# Editing a nanobody against an anaerobic ribonucleoside-triphosphate reductase-activating protein

The target is the anaerobic ribonucleoside-triphosphate reductase-activating protein from Bacillaceae.

Target sequence: MTALNVAGVYHDSISNGEGWRSVLFVSGCPHRCKGCHNPNTWQQEFGSPYNEEEVFEQLTDNELLDGVTFSGGEPFLYTETLLPLARKIKEKGLNIWVYTGYVWEELLEHAENDLCTHQFLETIDVLVDGRFEIQKKDPSLKFRGSRNQRIIDVKASIKEGVLIELEE

Starting nanobody, numbered sequentially along the chain: EVQLVESGGGLVQPGGSLTLSCAASGFTFRTYFLAWYRQAPGKKRELVAYIRDNGYTKYMKSVKGRFTISRDNAKNSVYLQMNSLRAEDTAVYYCAAFRYSDMLPYWGQGTLVTVSS

A model of the two together, with the target as the first chain:
């Protein structure tokens, strides 16, 4: 099990997913995108050691929340560790958004051979996939930084067997 | 220059009512979420209510049914109607504006509400 360090827990966000959200920023990112908004998170050692109970309490201490977002470095490095947290969040009636530098098709292929990845995907309501690409940067976009990224309805996509994107 | 200017605070007896107003300028108001926060002495600032750009509203439990947040995009203003006021509602109330970017939100200077007999 890969050790997870927390780069931060942020409150009162409307820019990291639809609605009013708390955000967990994890450390450790293999993508290292040019112009990355969180370059400190490239290094797995950055931040504080993960404690599930503490992080859950920090993420959910606001009764006005619509949901929780996992972002930062790369959340899919930590599917085994994040899965029980994600389940607790869902049990509290909050939706989950995840930002990833992988693309949907890559994650589906990994999930065929990794149960934790498959189960983590099943907790996710919305996935924003794709690496930030500076040449496709578009400041007018909601919830994504570049035009190559997609906003994916995970449950519908799994059910229908085809990628289903959300409208902005 | 961006400005958020709160008004309407004051001294009121328990059970009374006040309407807070926040006039905004310097940005495209209709595309922002607007929120009211409050901070009592010695306590953390807390989110009281927000209203989305599409008009959806949400309230903290202790004020739901007593407070109403609303917005008037033609006047670039957001309001907080506060009814059935209680002593625990005493605080400095702040207007805030949030956008769909990672830039910091805009904050007003605050208006004091005191609920006391």
């Amino acid at each position: 099990m890969t050790a997870l360090n927390v780069a931060g827990v942020y409150h009162d966000s409307i820019s990291n997913g639809e609605g009013w959200r708390s955000v967990l920023f994890v450390s450790g990112c293999p993508h290292r995108c040019k112009g990355c908004h969180n370059p400190n998170t490239w290094q797995q050692e950055f931040g504080s050691p993960y404690n599930e109970e503490e992080v859950f309490e920090q993420l959910t201490d606001n009764e006005l929340l619509d949901g929780v977002t996992f972002s930062g470095g790369e959340p899919f490095l930590y599917t085994e560790t994040l899965l029980p947290l994600a389940r607790k969040i869902k049990e509290k009636g909050l939706n989950i958004w995840v930002y990833t530098g992988y693309v949907w098709e890559e994650l589906l292929e990994h999930a065929e051979n990794d149960l934790c990845t498959h189960q983590f995907l099943e907790t996710i309501d919305v996935l924003v996939d794709g690496r930030f690409e500076i040449q496709k940067k578009d400041p007018s976009l909601k919830f994504r930084g570049s035009r190559n990224q997609r906003i994916i309805d995970v449950k519908a996509s799994i059910k229908e067997g085809v990628l289903i994107e959300l409208e902005e | 220059e961006v400005q958020l200017v709160e008004s309407g605070g004051g001294l009121v007896q328990p059970g009374g009512s006040l309407t807070l107003s926040c006039a905004a300028s310097g940005f495209t108001f209709r595309t922002y979420f607007l929120a009211w926060y409050r901070q009592a002495p010695g306590k953390k600032r807390e989110l009281v209510a927000y209203i989305r750009d599409n008009g959806y509203t949400k309230y903290m439990k202790s004020v739901k049914g007593r407070f109403t947040i609303s917005r008037d995009n033609a006047k670039n203003s957001v309001y907080l109607q506060m009814n059935s006021l209680r002593a625990e509602d005493t605080a400095v109330y702040y207007c805030a504006a949030f956008r769909y970017s990672d830039m910091l939100p805009y904050w007003g200077q605050g208006t004091l509400v005191t609920v006391s007999s």

Every structure and outcome here reflects a computed view of the interface, not a laboratory measurement.

## 1. R52->L

Q: Is the effect of R52->L, in the binder's CDR2, on affinity enhancing, neutral or detrimental?

A: Detrimental, by prediction, so the starting design remains the running best. Binder R52 forms salt bridges with target E18 and D66. Leucine is shorter and uncharged, and the variant cannot be placed reliably on the target. The likely cost is leaving that acidic patch without its partner.

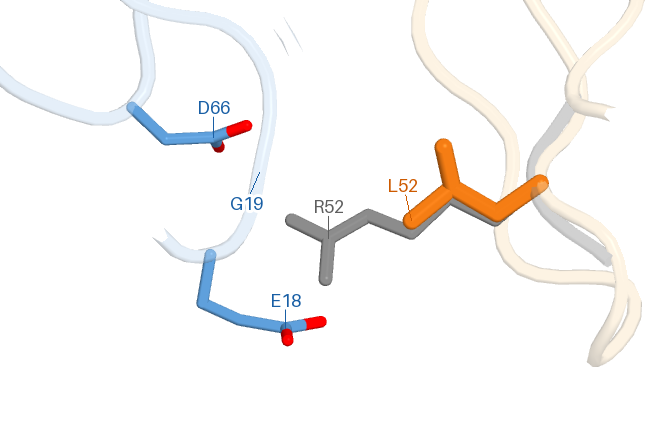
R52->L laid onto the earlier pose, with the old side chain gray, the new one orange and target E18, G19 and D66 blue. Dashes in these pictures mark polar contacts in a single prediction; the text counts only contacts that most of the models share.

## 2. F33->L

Q: Should I expect F33->L, in CDR1, to leave binding intact or change it?

A: Expect a change for the worse; the edit is dropped. Binder F33 rests against target I14 and W20, whereas the leucine variant's placement is uncertain. Leucine is hydrophobic too, but probably covers this surface less well than a broad ring.

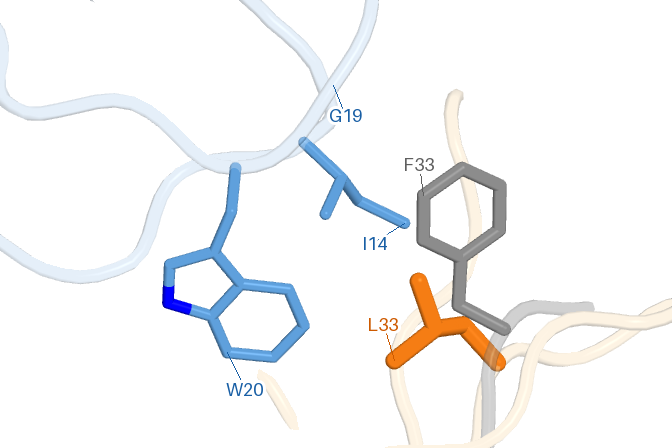
F33->L beside target I14, G19 and W20.

## 3. Y59->D

Q: I'm considering ordering the CDR2 variant Y59->D. Does it bind better or worse than the running best?

A: Neither: predicted binding is about the same, and Y59 stays. Both tyrosine and aspartate only graze target L64, which may be why such different chemistry matters so little.

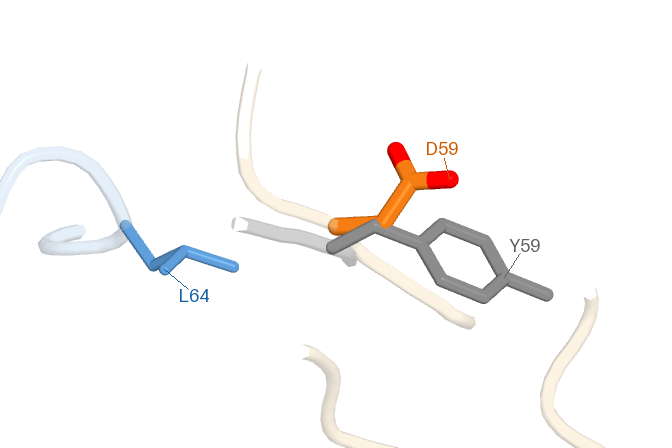
Y59->D near target L64.

## 4. K58->W

Q: Where does K58->W, also in CDR2, land relative to the running best?

A: Far below it in the predictions, so lysine stays. Binder K58 hydrogen-bonds to the backbone of target L64 and L65, lies against L64 and forms a salt bridge with D66. With tryptophan, no dependable binding arrangement emerges. A rigid, neutral ring presumably cannot replace a flexible chain that brings a positive tip to this loop.

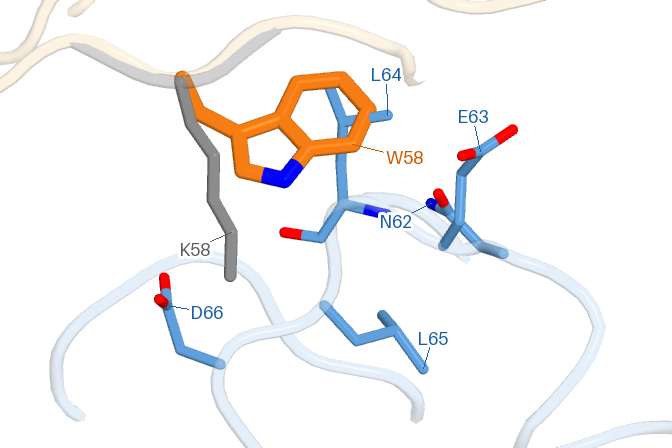
K58->W laid onto the earlier pose, with target N62 through D66.

## 5. Y50->N

Q: How would you classify the CDR2 edit Y50->N: enhancing, neutral or detrimental?

A: Strongly detrimental to predicted affinity, and it is set aside. Binder Y50 presses its ring against target W20 and L64 and hydrogen-bonds to D66. The asparagine variant has no trustworthy placement. Asparagine can form hydrogen bonds, but probably lacks the reach and nonpolar surface needed here.

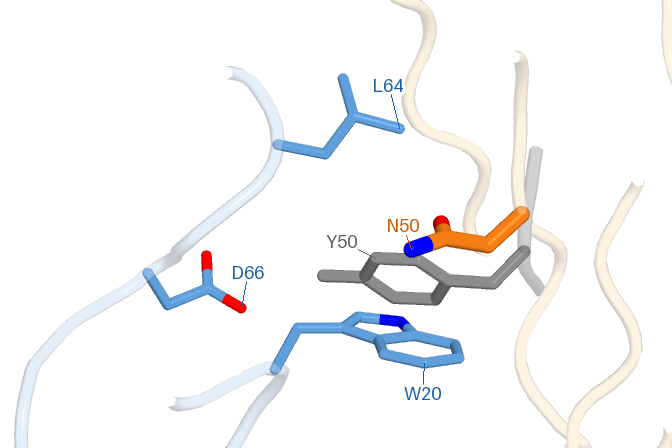
Y50->N among target W20, L64 and D66.

## 6. L104->E

Q: Will L104->E, in CDR3, leave binding as it is or alter it?

A: It alters predicted binding for the better, and this variant becomes the running best. Neither leucine nor glutamate keeps a consistent contact with the target, so the contacts do not explain the gain.

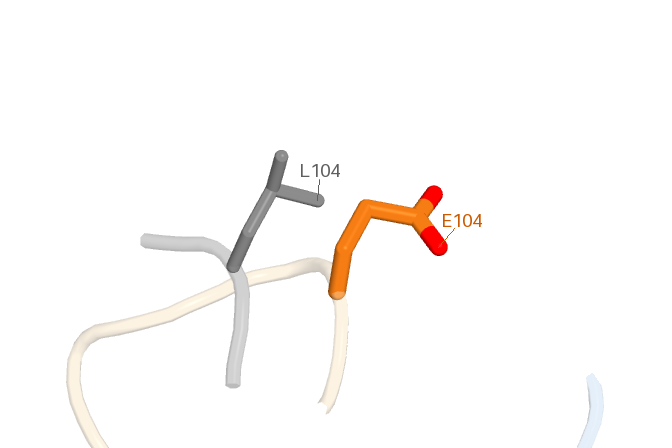
L104->E, with no target residue close enough to draw.

## 7. Y100->D

Q: Suppose I order Y100->D, in CDR3. Does it bind better or worse than the running best, which now carries E104?

A: Much worse; predicted binding drops sharply, and tyrosine is retained. Binder Y100 lies against target K142 and F143 and hydrogen-bonds to the F143 backbone. With aspartate, the complex becomes uncertain. A short, charged side chain is unlikely to reproduce either the ring's packing or the hydroxyl's reach.

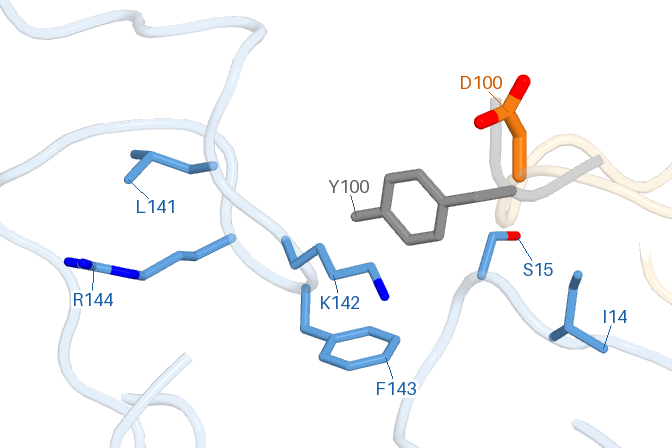
Y100->D laid onto the earlier pose, with target I14, S15, K142 and F143.

## 8. Y56->F

Q: Where does the CDR2 variant Y56->F stand against the running best?

A: On par, as modelled, so the edit is not carried forward. Binder Y56 only brushes target D66, and phenylalanine makes no lasting contact. This hydroxyl appears to contribute little.

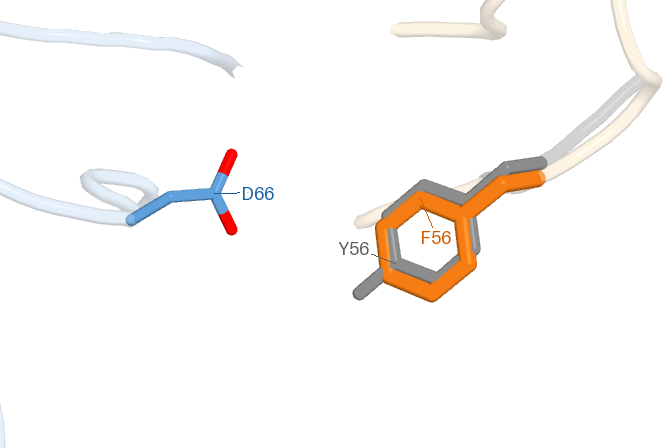
Y56->F near target D66.

## 9. R52->L with E104

Q: With E104 in the binder, is R52->L enhancing, neutral or detrimental?

A: Strongly detrimental to computed affinity, so arginine stays. The salt bridges from binder R52 to target E18 and D66 are again forfeited, and the variant's position is again unclear. Whatever E104 contributes does not seem to make up for that charge pairing.

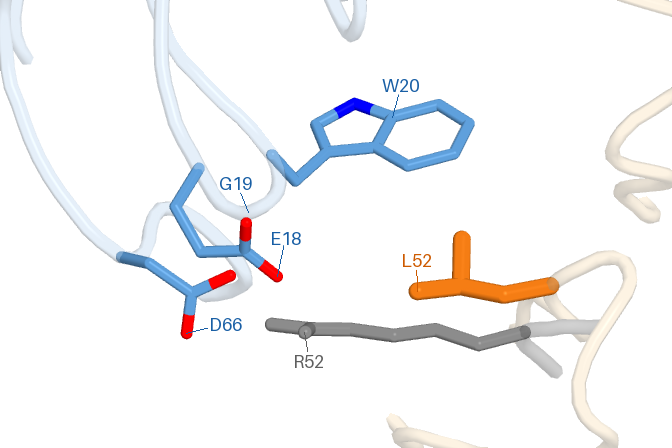
R52->L beside target E18, G19, W20 and D66.

## 10. Y100->H

Q: Should I expect binding to hold steady or change with Y100->H?

A: Expect it to change greatly for the worse; the running best stands. Tyrosine packs against target K142 and F143 and bonds to the F143 backbone, while histidine yields no reliable complex. Its smaller ring places polar atoms differently, suggesting that being aromatic and polar is not enough without tyrosine's geometry.

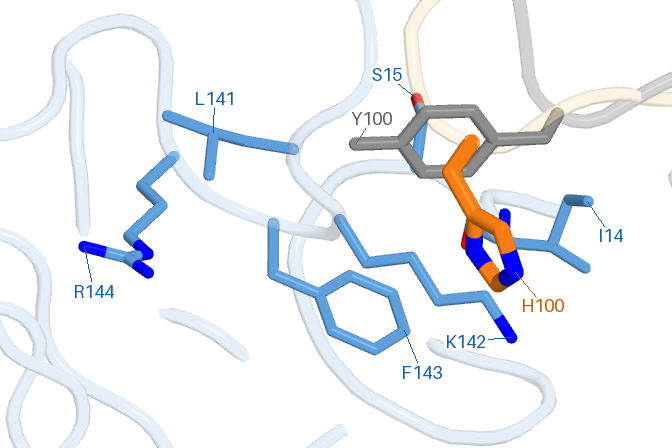
Y100->H with target I14, S15, K142 and F143.

## 11. Y100->F

Q: I'm weighing an order for Y100->F. Is it a better or worse binder than the running best?

A: Far worse by prediction, and it is not kept. Phenylalanine retains the ring that meets target K142 and F143 but lacks the hydroxyl, and the binder finds no well-defined position. That points to the hydroxyl as important in this design, possibly through the bond to the F143 backbone.

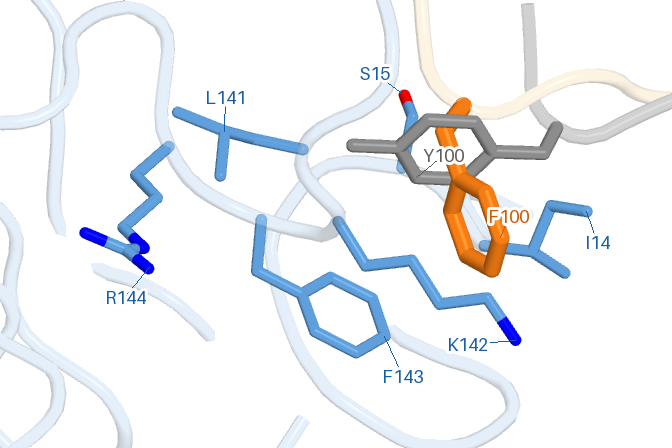
Y100->F beside target I14, S15, K142 and F143.

## 12. Y50->F

Q: Where does Y50->F rank relative to the running best?

A: Far below it in predicted binding, so Y50 remains. Phenylalanine could in principle still pack against target W20 and L64, but its side chain cannot hydrogen-bond to D66, and no convincing placement results. Together with Y50->N, this suggests that the position needs both ring and hydroxyl.

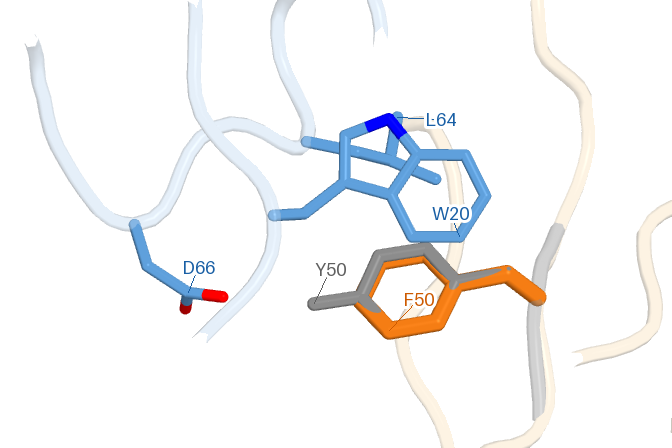
Y50->F laid onto the earlier pose, with target W20, L64 and D66.

## 13. R52->V

Q: Does R52->V count as enhancing, neutral or detrimental?

A: Detrimental to modelled affinity, by a wide margin, and it is discarded. Short, nonpolar valine cannot replace arginine's salt bridges to target E18 and D66, and the variant's orientation is unresolved. As with leucine, lost charge and reach are the likely causes.

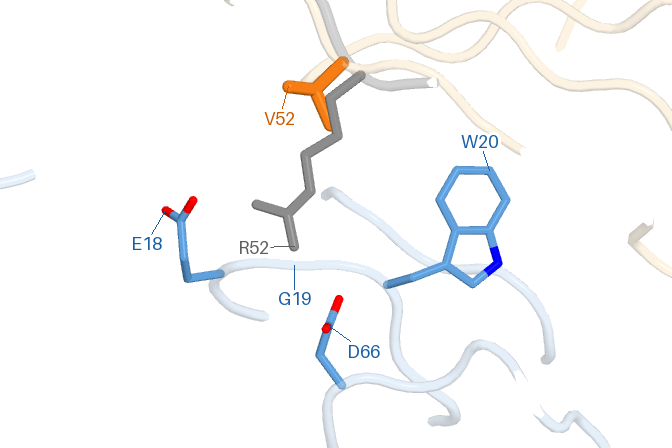
R52->V with target E18, G19, W20 and D66.

## 14. F98->D

Q: Is F98->D, in CDR3, likely to preserve binding or change it?

A: It changes predicted binding for the worse, so phenylalanine stays. Binder F98 packs against target D12, I14 and W20. Aspartate instead touches and hydrogen-bonds to target S15, and the binder shifts.

In the new pose, binder F33 loses target W20, and binder Y37 trades its hydrogen bond to the target D12 side chain for one to that residue's backbone. Binder L47 moves from target L64 to D12, while binder Y50 picks up target I14. The new contacts apparently do not repay the lost hydrophobic packing.

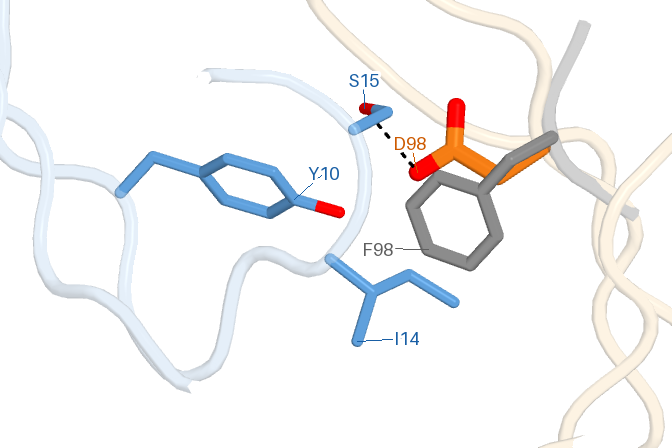
F98->D with the old binder laid onto the new pose, showing target Y10, I14 and S15.

## 15. R52->E

Q: If I order R52->E, should it bind better or worse than the running best?

A: Worse; predicted binding falls steeply, and the running best is unchanged. Arginine pairs with target E18 and D66, whereas the glutamate variant cannot be positioned with any certainty. Like leucine and valine, glutamate removes the positive charge, and it may add repulsion from those acids.

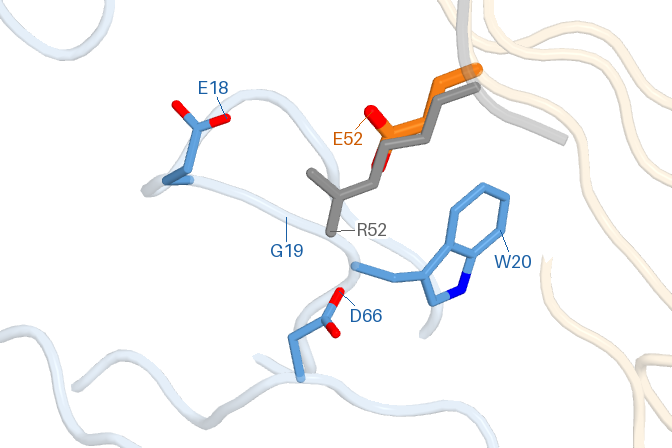
R52->E near target E18, G19, W20 and D66.

## 16. F33->W

Q: Where does F33->W land compared with the running best?

A: Above it in the predictions, so W33 joins E104 in a new running best. Tryptophan keeps phenylalanine's packing against target I14 and W20 and extends it to G19. Glycine has no side chain, so a broad ring can approach its backbone closely. Given the decline with leucine, wider aromatic coverage is a plausible explanation.

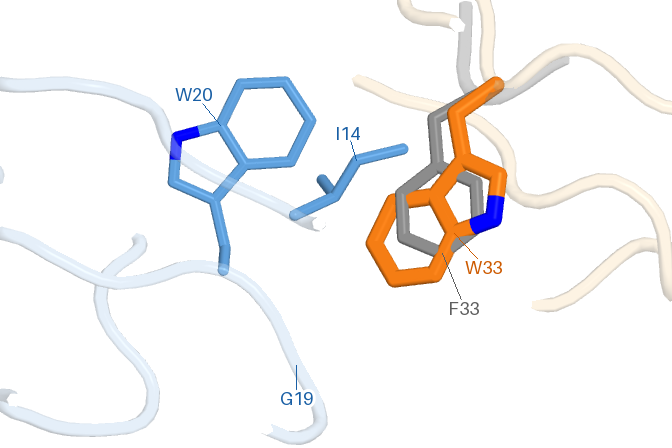
F33->W beside target I14, G19 and W20.

## 17. R99->S

Q: Is the CDR3 edit R99->S enhancing, neutral or detrimental?

A: Enhancing for predicted affinity, and S99 is carried forward with W33 and E104. Arginine only skims target I14, and serine is similarly marginal against I14 and S15. The clearer change is next door: binder Y100 gains packing against target I14 while losing its packing against S15 and its hydrogen bond to the F143 backbone.

A smaller residue may let the loop settle differently, though the contacts do not establish the cause. That backbone bond seems dispensable in this setting, so it may not be the whole reason tyrosine is favored at binder position 100.

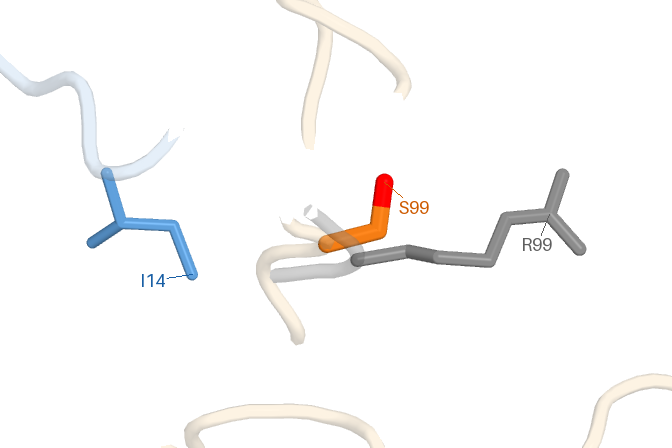
R99->S near target I14.

## 18. D102->S

Q: Should I expect D102->S, in CDR3, to leave binding intact or shift it?

A: Expect it to stay about the same; the running best keeps D102. Both side chains make only glancing contact with target S15, so the negative charge here seems to matter little.

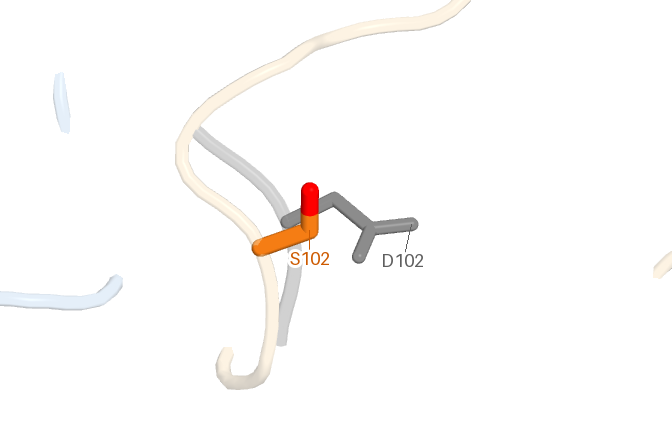
D102->S, with no target residue near enough to show.

## The overall best design

The best design combines F33->W, R99->S and L104->E. Its predicted binding is far better than the starting design's, and its interface is modelled with confidence.

Final sequence: EVQLVESGGGLVQPGGSLTLSCAASGFTFRTYWLAWYRQAPGKKRELVAYIRDNGYTKYMKSVKGRFTISRDNAKNSVYLQMNSLRAEDTAVYYCAAFSYSDMEPYWGQGTLVTVSS

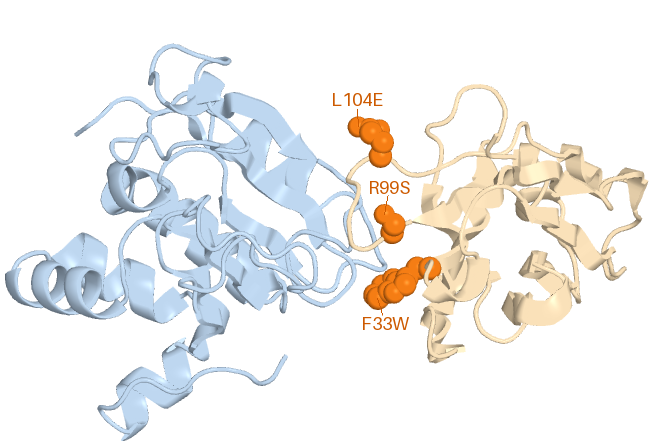
The whole final complex, with the target pale blue, the binder pale orange and the changed side chains W33, S99 and E104 as orange spheres.

## What this target wants from a binder

The predictions favor aromatic cover for target I14, W20 and L64. Binder position 33 does best with tryptophan, then phenylalanine, then leucine, and position 98 prefers phenylalanine to aspartate. Binder L47 and Y50 lie across target W20 and L64.

They also favor long, positive side chains facing the target's acids. Binder R52 pairs with target E18 and D66, while binder K58 engages target D66 and the L64 backbone.

At binder positions 50 and 100, tyrosine is strongly preferred to every replacement tried, even phenylalanine. In the final model, binder Y100 packs against target I14, K142 and F143. Neither tyrosine shows its earlier hydrogen bond there, so the preference is clearer than its cause.

Other final contacts are untested by edits. In the framework, binder Y37 hydrogen-bonds to target D12, binder K44 forms a salt bridge with target D61, and binder K61 makes a backbone hydrogen bond to target E63. In CDR3, binder M103 rests on target Y10 and F25.

Outside the main contacts, the predictions favor serine at binder position 99 and glutamate at 104, and tolerate the edits tried at 56, 59 and 102. They argue against removing the positive charge at 52 or 58, and against trimming the aromatic side chains at 33, 50, 98 or 100.